The starting design is a nanobody directed at the Glc-family PTS system IIA component from Bacillota.

Target sequence: MGIFKKKIEINCPIEGKVSPLEYCPDEVFSKGMTGEGVVIFPTGNIVYAPYDCKVEFIFESKHAIALKGSGIECLIHVGLDTNVLKGNGFKVFVEAGENVKQGDKLIEFDIMVLKKHHCIDATPFVFTNLNRRDITVDQYGMVDANIPFITIERK

Starting nanobody: EVQLLESGGGLVQPGGSLRLSCAASGFTDMVLNDSWVRQAPGKGPEWVSAIYGLTDSIDYADSVKGRFTISRDNSKNTLYLQMNSLRAEDTAVYYCAKLELEGDTVKYYRGQGTLVTVSS

Folding the sequences together gives this model.
Amino acid sequence: MGIFKKKIEINCPIEGKVSPLEYCPDEVFSKGMTGEGVVIFPTGNIVYAPYDCKVEFIFESKHAIALKGSGIECLIHVGLDTNVLKGNGFKVFVEAGENVKQGDKLIEFDIMVLKKHHCIDATPFVFTNLNRRDITVDQYGMVDANIPFITIERK
Amino acid sequence: EVQLLESGGGLVQPGGSLRLSCAASGFTDMVLNDSWVRQAPGKGPEWVSAIYGLTDSIDYADSVKGRFTISRDNSKNTLYLQMNSLRAEDTAVYYCAKLELEGDTVKYYRGQGTLVTVSS
Repeated sequence: MGIFKKKIEINCPIEGKVSPLEYCPDEVFSKGMTGEGVVIFPTGNIVYAPYDCKVEFIFESKHAIALKGSGIECLIHVGLDTNVLKGNGFKVFVEAGENVKQGDKLIEFDIMVLKKHHCIDATPFVFTNLNRRDITVDQYGMVDANIPFITIERK
Repeated sequence: EVQLLESGGGLVQPGGSLRLSCAASGFTDMVLNDSWVRQAPGKGPEWVSAIYGLTDSIDYADSVKGRFTISRDNSKNTLYLQMNSLRAEDTAVYYCAKLELEGDTVKYYRGQGTLVTVSS
């Protein structure tokens, strides 16, 4: 019988195709160096808070956001090599230190700007403090934003 | 740019102890995790332990819980792994690794490793 055993449901933060993380065409993510997670190929253009959390850090170029809450750390990194855009095509709706609720809008991005600069739109969603045993991906394939799709069991 | 240098490996008998060190050169904006990974001959990499920067939590692989202790001395920019009650199956090259933010970029660094051999 586990002390502190708790299941937490995580919503999909971006409408898109959810694939296993090993399909991400960036080895830092696909080899699990950042933790367990998924890669999302977006069909939507808005990043939503996947659970009730605090915004820990927003990258200077606004392409990625680190979140913390309920003993979970996660990173949402919109596209690959998108730091080179220097914020072009990104709009942030929150500030570092802010508490957000599941479903709150965090980042809006313009896929045409990514395309113009030849950035790949693969978007890692990773849990940076969880190891291979703590997450279950309940749904792969096309997933709408704000739909539960990952279950995390905390020990 | 961060460089990592492991030390403290060597030959030890079963039941013995070793303390590994990982000296980091350079400074970073934010450390997401500091970790130890090992690779036994002919096997794939195995995660051993980590200190997670956002939660300040520590975790261990089941195979080493109760025997190994990870720690960090920020004043020396050094990560440690105290390994007690060593077994033959702990024989591996041990790497320290650092996942961090450098400005707008997620960076992963791994050292060259230090060999630990547990043998009679």

Numbering runs sequentially along each chain, without an antibody scheme. All structures and binding outcomes here are computed, and none has been checked by experiment.

The binder's CDR3 lays hydrophobic side chains across the target: L99 on T34, L101 on F57 and F59, V106 on F59, and Y108 on V28 and M33. Its D104 hydrogen-bonds into the target loop carrying E60, S61 and H63. From CDR1, M30 also rests on target F57. In CDR2, L54 and T55 sit by target E56, K68 and E73, while Y52 lies against target T128 and N129, and D59 hydrogen-bonds to target N131.

Every replacement is in the binder. Each candidate is built from, and compared with, the best design so far, called the incumbent.

## Candidate 1

Would L54V/Y108F hurt how this binder sticks to the target? Yes, it is predicted to hurt badly. L54 lies against target E56 and E73, its backbone bonded to K68 and E73, while Y108 covers target V28 and M33. Valine shortens the first side chain, and phenylalanine removes the second's hydroxyl. The candidate cannot be placed reliably on the target, and neither replacement can be singled out.

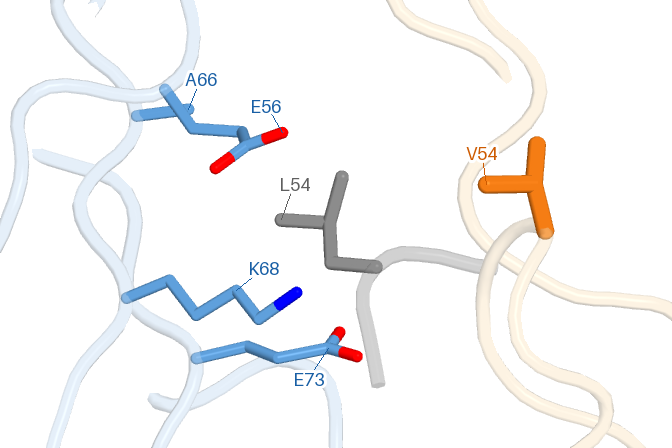
L54V, overlaid on the earlier pose, with the old side chain gray, the new one orange, and target E56, A66, K68 and E73 blue. In every panel, a dashed line is a polar contact in that particular model; the description keeps to bonds found in a majority of the models.

## Candidate 2

Does N33Q/D104T raise, lower or preserve binding? It lowers predicted binding sharply. N33 only grazes target T128, but D104 hydrogen-bonds to the backbone of target E60 and S61 and to the S61 side chain. Neutral, branched threonine may be unable to reproduce that network, though no trustworthy pose emerges to show it.

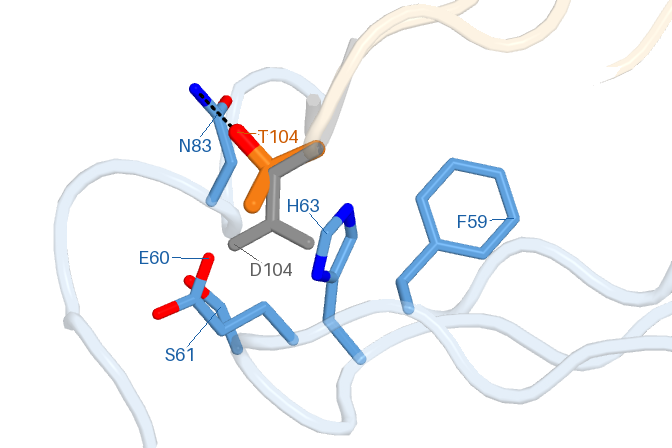
D104T beside target F59, E60, S61, H63 and N83.

## Candidate 3

Is N33Q alone worse at binding than the incumbent? No, it is predicted to be better, and it becomes the incumbent. Longer by one methylene, glutamine reaches the backbone of target T128 and forms a hydrogen bond. Elsewhere, target R132 gains packing from binder W47 and salt bridges from binder D59 and D62. Since N33Q helps by itself, the previous loss points to D104T.

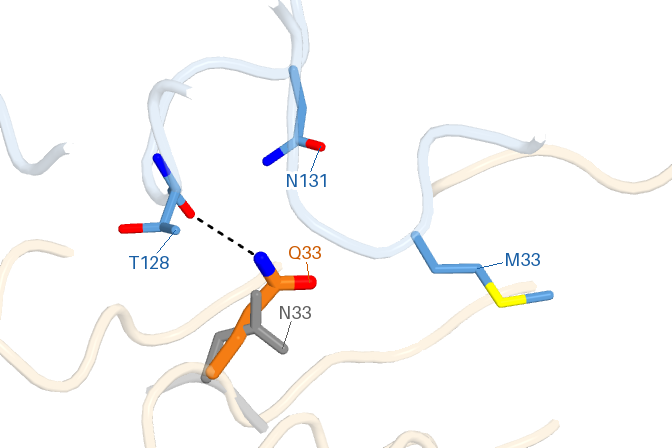
N33Q with target M33, T128 and N131.

## Candidate 4

Is the binder improved by M30L/Y52Q? It appears not; predicted binding worsens greatly. L30 still rests on target F57, but Q52 moves to target E73, giving up the tyrosine's packing on T128 and N129 and its hydrogen bond to N131. The whole binder shifts. Its framework finds new contacts, including a salt bridge from E46 to target R133, while L54 loses target E56 and its backbone bond to K68. The disturbance of CDR2 may outweigh those gains.

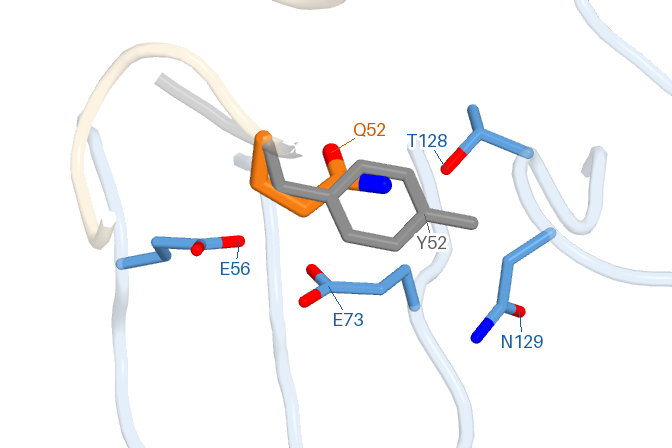
Y52Q among target E56, E73, T128 and N129, with the old binder overlaid on the new pose.

## Candidate 5

Would M30Y/V106K weaken the binder's hold? Yes, the predicted loss is large, and no dependable pose remains. M30 and V106 lie on target F57 and F59, respectively. Tyrosine adds rigid bulk and lysine brings a charge to this nonpolar patch, so either could be responsible.

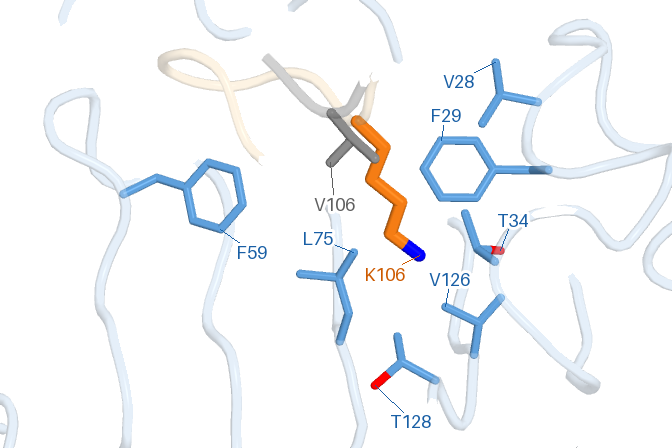
V106K, overlaid on the earlier pose, near target V28, F29, T34, F59 and L75.

## Candidate 6

Does Y52T/S57E strengthen binding, weaken it or leave it alone? It is predicted to weaken it severely. Threonine is probably too short to cover target T128, N129 and N131 as Y52 does. S57 merely brushes target N129, and a glutamate there might be repelled by target E73. With the binder's placement uncertain, both explanations are conjecture.

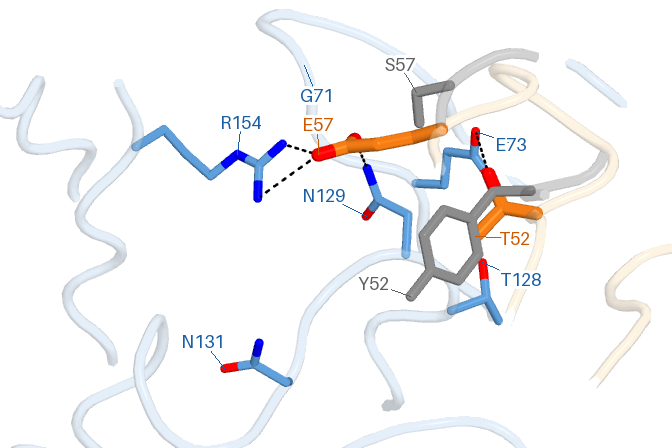
Y52T/S57E with target E73, T128, N129, N131 and R154.

## Candidate 7

Does M30I/L101I bind less well than the incumbent? No, it is predicted to bind better, and both replacements are carried forward alongside N33Q. Their partners are unchanged: I30 meets target F57, and I101 meets F57 and F59. Binder D104 even loses its packing on F59. Isoleucine may fit the rings more snugly, but the contacts neither explain the gain nor show which replacement supplies it.

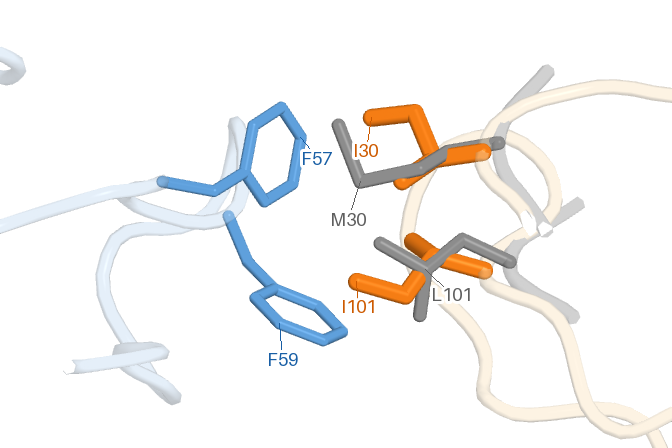
M30I/L101I against target F57 and F59.

## Candidate 8

Does L54H/V106K improve the binder? Apparently not; modelled binding is far worse, with no convincing pose. Histidine puts a polar ring where leucine fits against target E56 and E73, and lysine again replaces the valine on target F59. V106K has now featured in two heavy losses, which casts suspicion on it without isolating it.

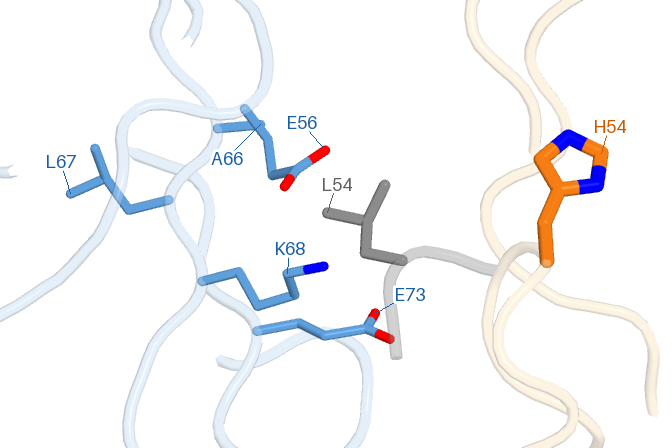
L54H, overlaid on the earlier pose, beside target E56, A66, L67, K68 and E73.

## Candidate 9

Would D59Q hurt binding? Yes, it is expected to hurt a great deal. In the incumbent, D59 lies against target R132 and forms a salt bridge with it, whereas Q59 only skims target N129 and N131. Removing the charge should ease repulsion from nearby target D134, but the salt bridge seems to be worth more.

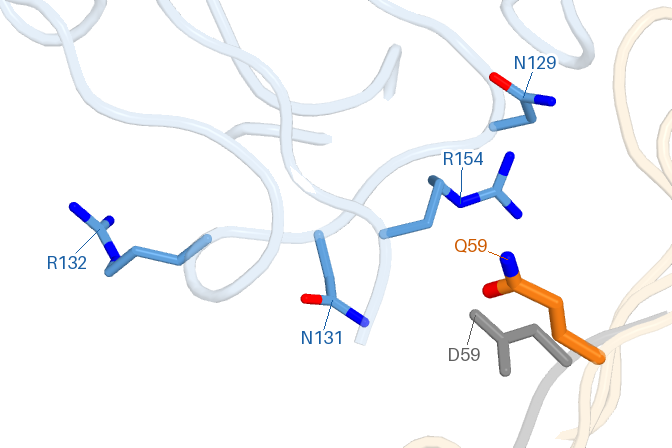
D59Q with target N129, N131, R132 and R154.

## Candidate 10

Is binding raised, lowered or preserved by D104V? The prediction is that it is much lowered. Valine still touches target E60 and N83, and its backbone keeps the bond to H63. It cannot make the aspartate's side-chain hydrogen bonds to target E60 and S61, however. Together with D104T, this suggests that the loop needs the carboxylate's oxygens and that similar size is not enough.

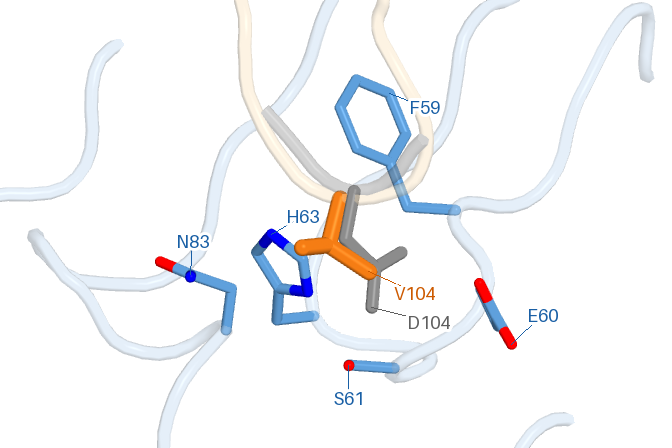
D104V beside target F59, E60, S61, H63 and N83.

## Candidate 11

Is the Y52W candidate a poorer binder than the incumbent? Yes, it is predicted to be far poorer. Tryptophan keeps the packing against target T128 and N129 but loses the hydrogen bond to N131. That loss, the awkwardness of a larger ring, or the two together may account for the drop.

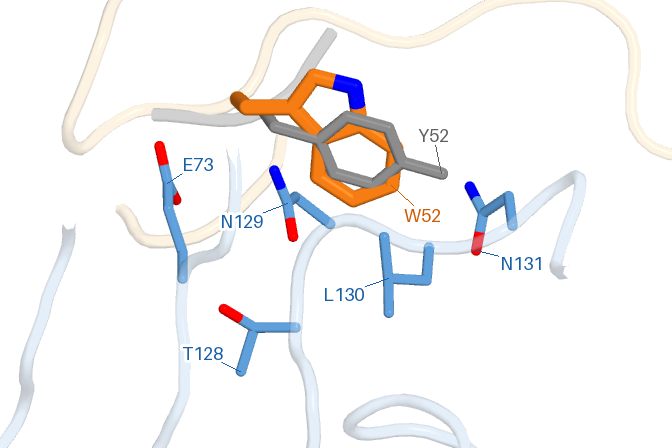
Y52W among target E73, T128, N129, L130 and N131.

## Candidate 12

Is the binder improved by V106N/Y108E? It appears not; computed binding falls steeply, and no pose can be trusted. V106 covers target F59, and Y108 covers V28 and M33. An amide and a carboxylate are costly to strip of water and probably gain little from these nonpolar partners, though their separate effects are unknown.

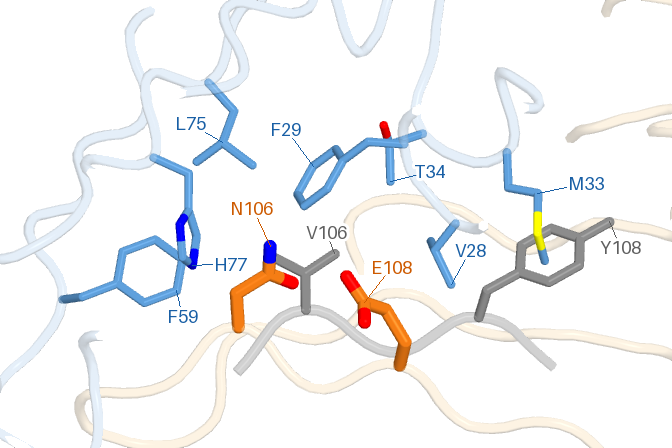
V106N/Y108E near target V28, F29, M33, T34 and F59.

## Candidate 13

Would Y52N/L54W loosen the binder's grip? Yes, it is predicted to loosen it greatly. N52 trades the tyrosine's contacts for a hydrogen bond to target E73. W54 gives up the backbone bonds to target K68 and E73, instead bonding to the E56 backbone and leaning on F57. The binder shifts, and although its W47 and S57 gain contacts, T55 loses its hydrogen bonds to target E73. Tryptophan's bulk may be pushing CDR2 out of place.

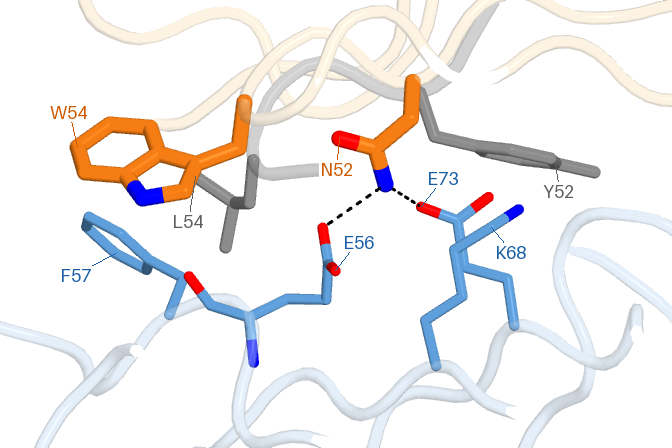
Y52N/L54W with target E56, F57, K68 and E73, the old binder overlaid on the new pose.

## Candidate 14

Does Y52H/I101V raise, lower or preserve binding? It lowers predicted binding, though less drastically than the earlier losses. H52 stays on target N129 and hydrogen-bonds to the T128 backbone, but lacks the bond to N131. The smaller V101 still meets target F57 and F59, which also gain packing from binder L32 and D104, respectively. These contacts give no clear reason for the decline.

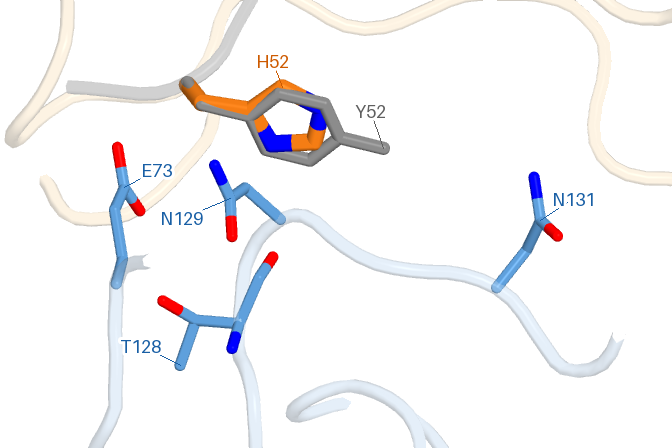
Y52H with target E73, T128, N129 and N131.

## Candidate 15

Is L54Y/D59E worse at binding than the incumbent? Yes, it is predicted to be much worse. Y54 keeps no lasting contact where leucine engages target E56, K68 and E73, and neighbouring binder T55 comes off K68. E59 loses the salt bridge to target R132 yet stays near the negative D134. Both side chains may simply be too long for their sites.

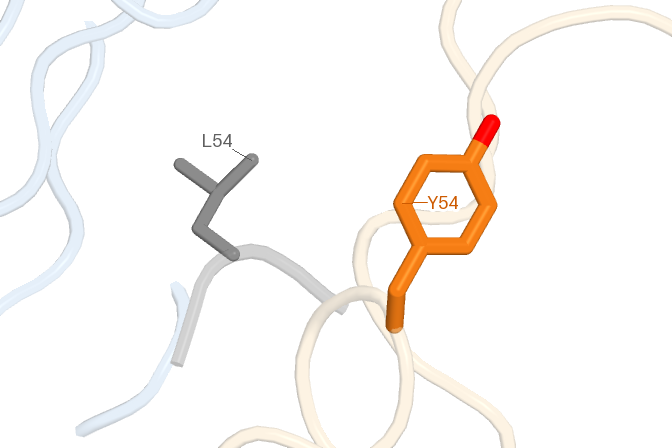
L54Y, with the old binder overlaid on the new pose and no target residue within drawing range.

## Candidate 16

Does Y52N/T55L improve the binder? It appears so; predicted binding is better, and both replacements are kept. Of the tyrosine's partners, N52 retains only target N129. L55 gives up threonine's side-chain hydrogen bond to target E73 but keeps the backbone bond, and its packing spreads from K68 and E73 to G71 and I72. That broader fit plausibly drives the gain, although T55L is never tried alone. Y52N is evidently acceptable in this setting, which makes L54W the likelier cause of the loss in candidate 13.

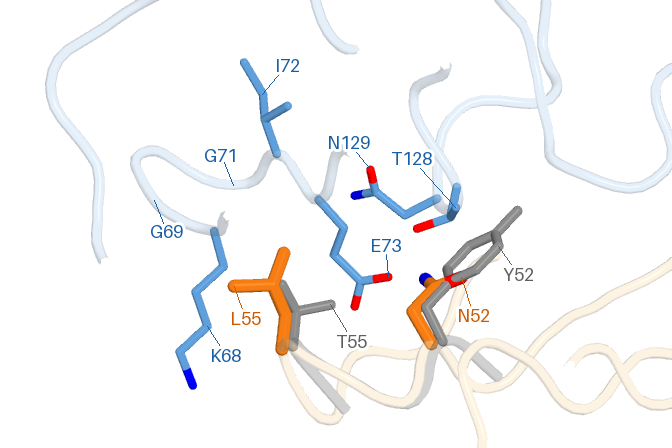
Y52N/T55L against target K68, G71, I72, E73, T128 and N129.

## The resulting design

Candidate 16 is the best overall. It carries M30I/N33Q/Y52N/T55L/L101I, has a confidently modelled interface, and is predicted to bind far better than the start.

Final sequence: EVQLLESGGGLVQPGGSLRLSCAASGFTDIVLQDSWVRQAPGKGPEWVSAINGLLDSIDYADSVKGRFTISRDNSKNTLYLQMNSLRAEDTAVYYCAKLEIEGDTVKYYRGQGTLVTVSS

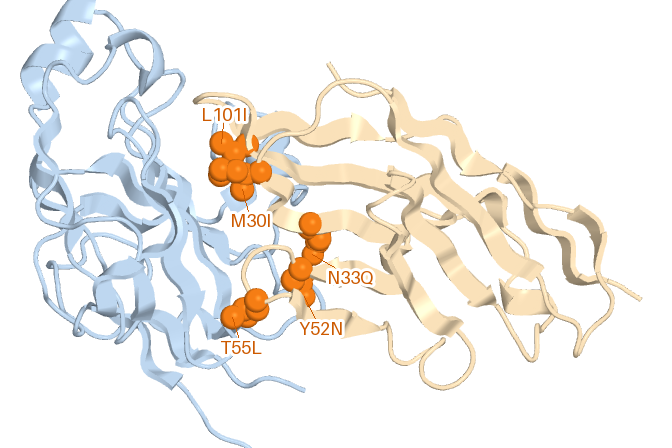
The final complex, with the target pale blue, the binder pale orange, and side chains that differ from the start as orange spheres.

## What this target wants

Over target F57, F59, M33 and T34, the predictions favor hydrophobic cover: isoleucine at binder positions 30 and 101, together with L99, V106 and Y108. Every candidate with a polar or charged replacement at 106 or 108 fares badly, although each carries two changes.

Along the target strands bearing K68 and E73, they favor leucine at binder positions 54 and 55, with the backbone hydrogen bonds intact. Valine and ring-bearing side chains at 54, also tried only in pairs, appear only in large losses.

At the polar sites, they favor precise reach and chemistry. Binder Q33 reaches the target T128 backbone, and D104 bonds into the target loop at E60 and S61, where threonine and valine are poor substitutes. Aspartate is also preferred at binder position 59. In the final model it pairs with target R154, while framework D62 and W47 engage target R132.

Binder position 52 depends on context. Tryptophan is harmful alone, and glutamine, threonine and histidine appear only in losing pairs. The predictions favor giving up its tyrosine only for asparagine, with leucines at both 54 and 55.